The nanobody covered a largely helical face of ClpS, an adapter for the ATP-dependent Clp protease, here from Spirochaetales. Nonpolar side chains filled the middle of this surface, with charged residues and short loops at its rim. All structures and outcomes here were computed, so each shift in binding is a prediction rather than a measurement.

Target sequence: MEKQNGNEVRETGNGVEAVVDSYNEIMEPRDCTVFLLNDDFTTKEFVVEVLTAIFHKGTEEATVLMETVHMQGKAAVGVYARDIAVTLAALTVKTARENGFPLRCELEEL

Starting nanobody: EVQLVESGGGLVQAGGSLRLSCVASGITIKNDIMAWYRQPPGNERDWVATIFRTVTVDADSVKGRFTVSRDNAKNTLYLQMNSLEPEDTATYYCWDGAAEIWGQGTLVTVSS

The predicted pose of the binder on its target:
């Protein structure tokens, strides 16, 4: 008997249970970096407010990031799971527009 | 202990409506970034809607159909879902960004 059809062995027992647990972990989103982008109209004070209120940066770190945005055109704010990064970026943009600012975010996958 | 508990999921026909609730205990949510996410069977978790203070923002896939809101007196986050479609079938999760915690989820099944 040497018909080898590659599927005579069924996965049962412990191996099957491990696959079920791994399935949930495999569905987690990939990490993304959130960037804030410079523009000519968003005030430095508003950028610091976004960094502290939305991204939970301390005041000193927020000021450094704000200066980086201004001087270098953009700054990496943090790394988050993709769906959380989308949340924080969308909230930032919506908050900016409600305050009359054109502030933008970029997301880059790692 | 700190936890978020979702409820209100169930079976609904396409075109129907449901309101999901997320009750927080052990924390006060009124100043927190709060969001709803969903995970369709066999697929990645997707963002649905976020609220922070008075600002709300929705994913394009649900814009105009879903509304996130919060009742601070009841320490509860809501998701009103209207015009439901089979593609909205998923487990819906509540998330608190300040505490960095998730609820256990509530299943919504939309039948044709």

Numbering runs sequentially along each chain, not by an antibody scheme. At the outset, the binder's Ile33, Phe52, Val55 and Val57 surrounded target Leu91, its Tyr37 and Trp47 met target Thr87, and its Trp95 rested against target Ile84. Each round altered the template, the leading design at that point.

## Round 1

The binder changes I33F, T56Q and V57E were predicted to diminish binding sharply. No reliable complex emerged. A bulky ring beside target Ile54 or a charge beside target Ala90 and Leu91 may have fitted poorly.

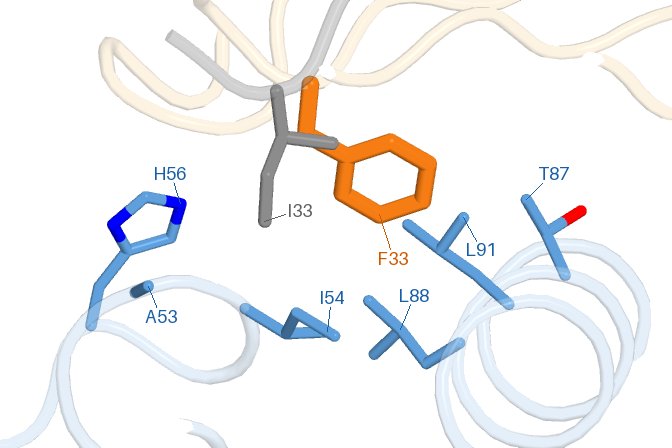
I33F near target Ile54 and Leu91, with the old side chain gray, the new one orange and target residues blue. Throughout, dashed lines are the polar contacts of just the one model drawn; the discussion ignores those that don't recur across predictions.

## Round 2

I33V, T56E and A98K were together predicted to boost binding, and became the template. Val33 still touched target Ile54 and Leu91, and Glu56 kept the backbone hydrogen bond to target Lys94. Unlike alanine, Lys98 in CDR3 lay against target His56, bonding to it through the backbone, as Gly97 now did. This added anchor may have outweighed Trp47's lost hydrogen bond to target Thr87.

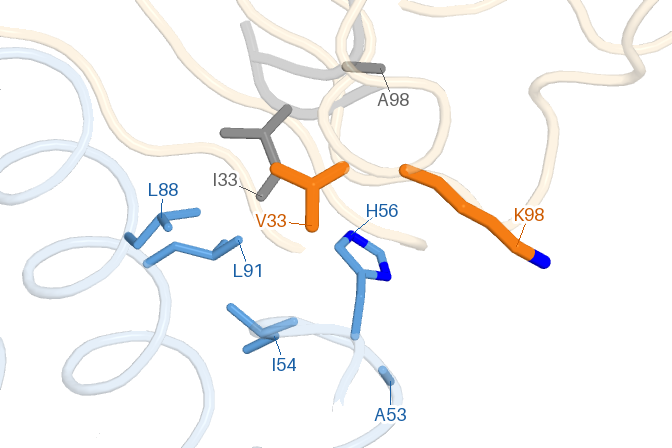
I33V and A98K with target Ile54, His56 and Leu91.

## Round 3

Predicted binding was greatly diminished by T50I, R53L and W95V. Ile50 preserved threonine's contacts with target Thr87 and Leu91. However, uncharged Leu53 gave up the salt bridge to target Glu49, and small Val95 fell short of target Ile84; either loss could have mattered.

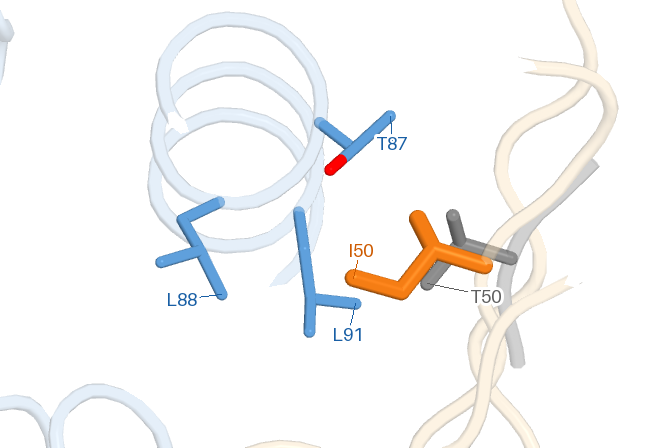
T50I beside target Thr87, Leu88 and Leu91.

## Round 4

F52Y, R53K and E56D, all in CDR2, were predicted to diminish binding. Tyr52 retained the ring's contacts and Asp56 added a salt bridge to target Lys94, but Lys53 hardly reached target Glu49. Arginine's longer reach may have suited that gap better.

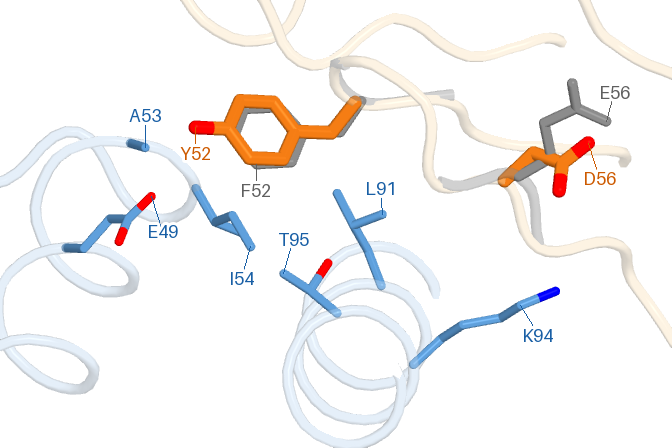
F52Y and E56D with target Ala53, Ile54, Leu91 and Lys94.

## Round 5

Combining V33I, F52W and G97S gave a predicted boost in binding and a new template. The restored Ile33 and the larger Trp52 kept their predecessors' partners, including target Ile54 and Leu91, and perhaps filled that nonpolar patch more completely. Ser97 hydrogen-bonded to target His56, which glycine had done through its backbone. The gain could not be assigned to one change.

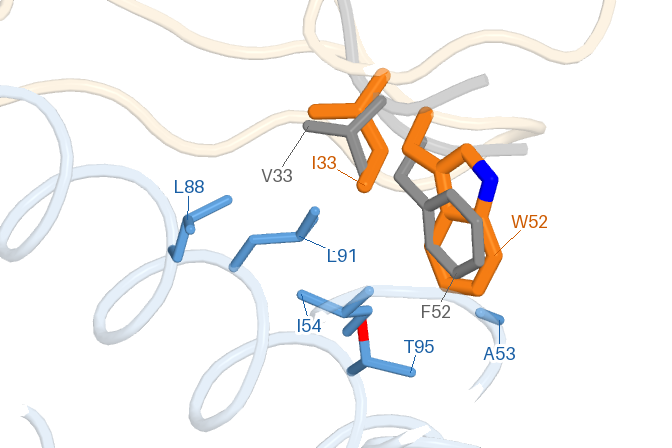
F52W and V33I against target Ala53, Ile54 and Leu91.

## Round 6

On its own, W95I was predicted to diminish binding. Isoleucine still touched target Ile84, but neighboring contacts rearranged: some formed, while binder Trp47 left target Thr87 and binder Thr50 left target Leu91. The broad indole probably supported the surrounding fit.

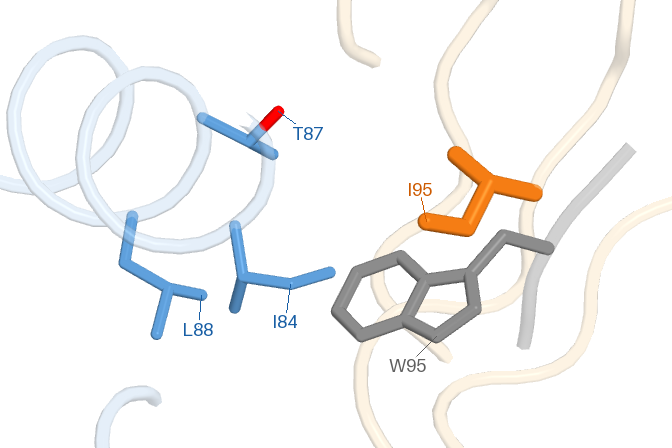
W95I near target Ile84, Thr87 and Leu88.

## Round 7

W52H, E56Y and V57E were predicted to diminish binding severely. The smaller, polar His52 only grazed target Leu91, Tyr56 lost the backbone bond to target Lys94, and Glu57 lost valine's contact with target Ala90. The binder shifted, plausibly because CDR2 had less nonpolar surface to hold it.

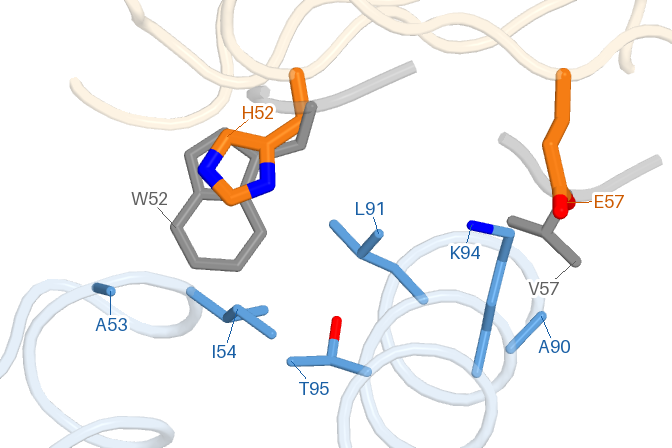
W52H and V57E with target Ile54, Ala90, Leu91 and Lys94.

## Round 8

The single change W52Y diminished predicted binding. Tyrosine kept target Leu91 but lost Ala53 and Ile54, and the salt bridge from binder Arg53 to target Glu49 disappeared. Tryptophan apparently spanned this patch better and helped position its neighbor.

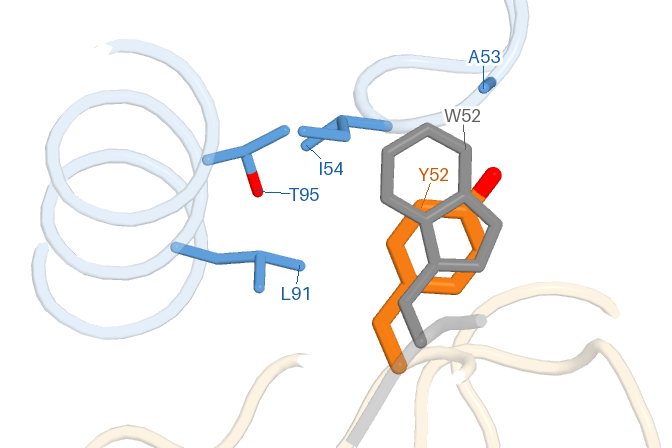
W52Y beside target Ala53, Ile54 and Leu91.

## Round 9

With R53K, V55Q and K98R, binding was again predicted to diminish. Lys53 missed target Glu49. Gln55 gained a hydrogen bond to target Thr95 but surrendered valine's contacts with target Leu91 and Lys94, possibly a poor trade. Arg98, like the lysine in this comparison, only brushed target His56.

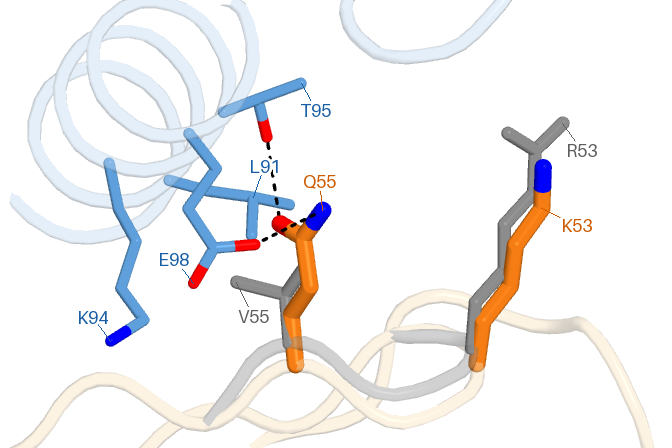
V55Q and R53K with target Leu91, Lys94, Thr95 and Glu98, the old binder overlaid on the new pose.

## Round 10

I33P, A35Y and W95L were predicted to diminish binding heavily. The binder could not be placed with any certainty. Proline may have distorted CDR1, tyrosine may have crowded target Thr87 where alanine had just reached it, and leucine offered target Ile84 less surface.

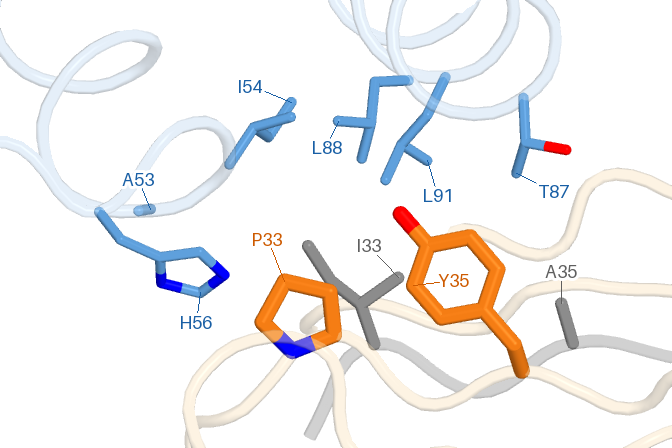
I33P and A35Y near target Ile54, Thr87 and Leu91.

## Round 11

M34V alone was predicted to boost binding, and was carried forward. Neither methionine nor valine at this CDR1 position made lasting contact with ClpS, so the contacts did not explain the gain. An effect on the nanobody's own core was possible.

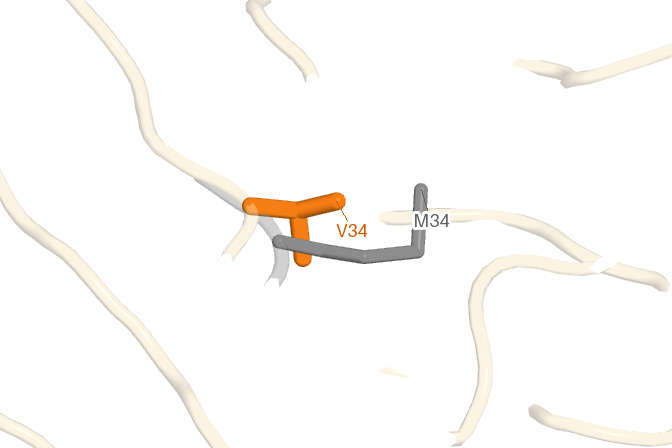
M34V, with no target residue close enough to be drawn.

## Round 12

V57I, W95Y and K98I greatly diminished predicted binding. Each kept its target partners: Ile57 had Ala90, Leu91 and Lys94, Tyr95 had Ile84, and Ile98 had His56. Nearby, binder Ser97 lost its bond to target His56 and binder Val55 left target Glu98, hinting at a poorer fit around the rim.

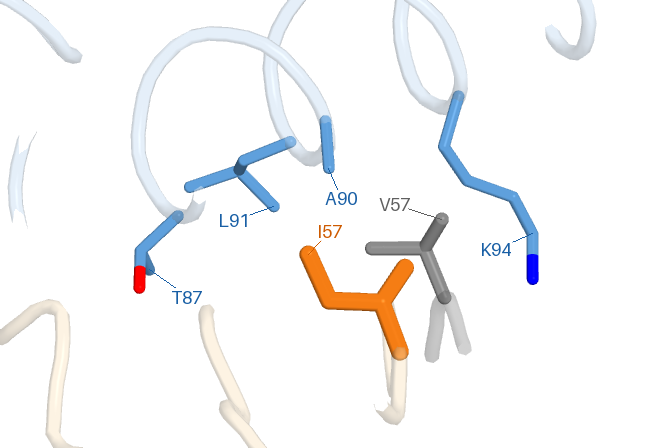
V57I beside target Ala90, Leu91 and Lys94.

## Round 13

I33L, W95F and K98L were also predicted to diminish binding steeply. Leu33 still met target Ile54 and Leu91, Phe95 met target Ile84, and Leu98 met target His56. The contacts left the drop unexplained, although tryptophan had once more been replaced by something smaller.

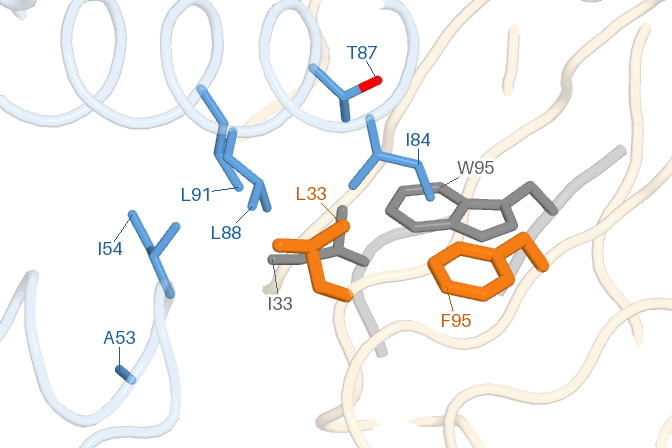
I33L and W95F with target Ile54, Ile84 and Leu91.

## Round 14

K98P left predicted binding essentially unchanged, and the template kept its lysine. Proline lay against target His56 as lysine had, suggesting that this contact did not need a positive charge.

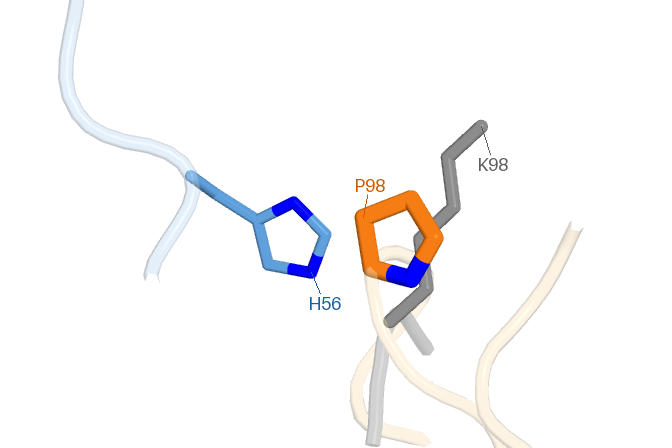
K98P next to target His56.

## Round 15

For V55A, E56D and W95Y, the prediction was much diminished binding. Ala55 lost target Lys94 and scarcely reached target Leu91 and Glu98. Asp56 retained the backbone bond to target Lys94, and Tyr95 stayed on target Ile84. Shrinking positions 55 and 95 probably loosened the fit.

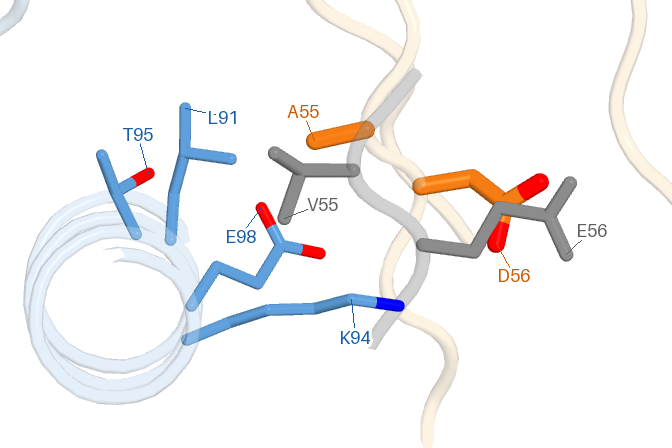
V55A and E56D with target Leu91, Lys94 and Glu98.

## Round 16

W52I, V55Y and V57W were predicted to diminish binding drastically. No dependable binding arrangement was found. The changes removed the ring covering target Ala53 and Ile54 and put large rings where valines had sat against target Leu91 and Lys94, which may have caused crowding.

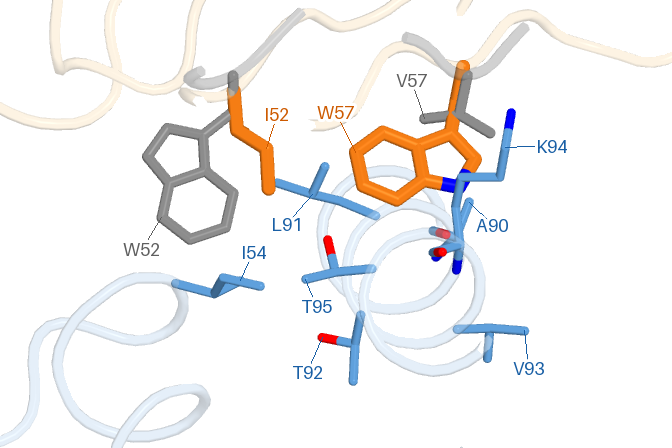
V57W and W52I near target Ile54, Ala90, Leu91 and Lys94, the variant overlaid on the earlier pose.

## Round 17

I33R, R53L and K98H greatly diminished predicted binding. The complex was too uncertain to show contacts. Arg33 would have brought charge to nonpolar target Ile54 and Leu91, Leu53 could not form a salt bridge with target Glu49, and the effect of His98 was unclear.

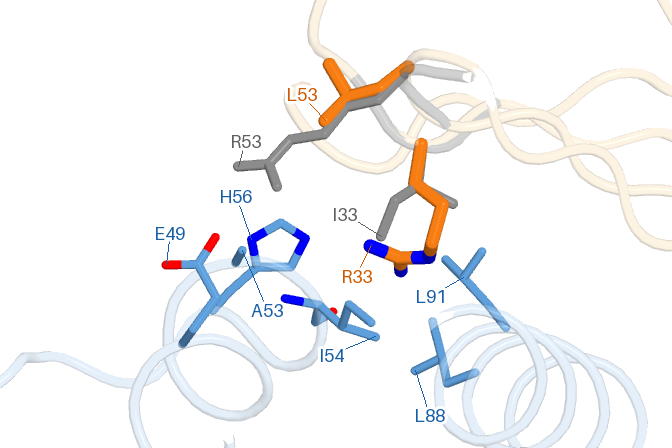
I33R and R53L near target Glu49, Ile54 and Leu91, the variant overlaid on the earlier pose.

## The final design and its target

The round 11 template was the best overall. It differed from the start by M34V, F52W, T56E, G97S and A98K, which together were predicted to boost binding greatly, with a confidently modelled interface.

Final nanobody: EVQLVESGGGLVQAGGSLRLSCVASGITIKNDIVAWYRQPPGNERDWVATIWRTVEVDADSVKGRFTVSRDNAKNTLYLQMNSLEPEDTATYYCWDSKAEIWGQGTLVTVSS

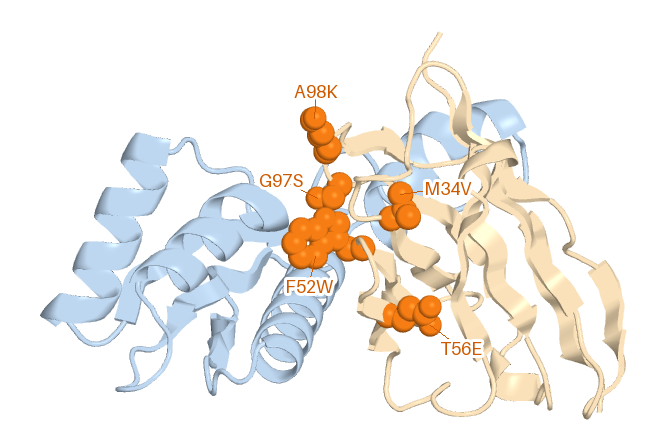
The final complex, with the target pale blue, the binder pale orange and side chains that differ from the start as orange spheres.

The predictions favored close nonpolar cover of target Ala53, Ile54, Ala90 and Leu91: isoleucine or valine at binder position 33, tryptophan at 52, and valines at 55 and 57. They also favored Trp95 against target Ile84; every design replacing it fared worse, though only isoleucine was tested alone. Binder Tyr37, Arg45 and Trp47, never varied, covered the area around target Asp83 and Thr87.

At the rim, the favored designs paired Arg53 with target Glu49, bonded the backbone of position 56 to target Lys94, and brought Ser97 and either lysine or proline at 98 to target His56. Away from the interface, valine was preferred to methionine at 34. The predictions argued against smaller residues at 52 and 95 and, less certainly because those changes came in groups, against losing Arg53 or placing charges or large rings at 33, 55 and 57.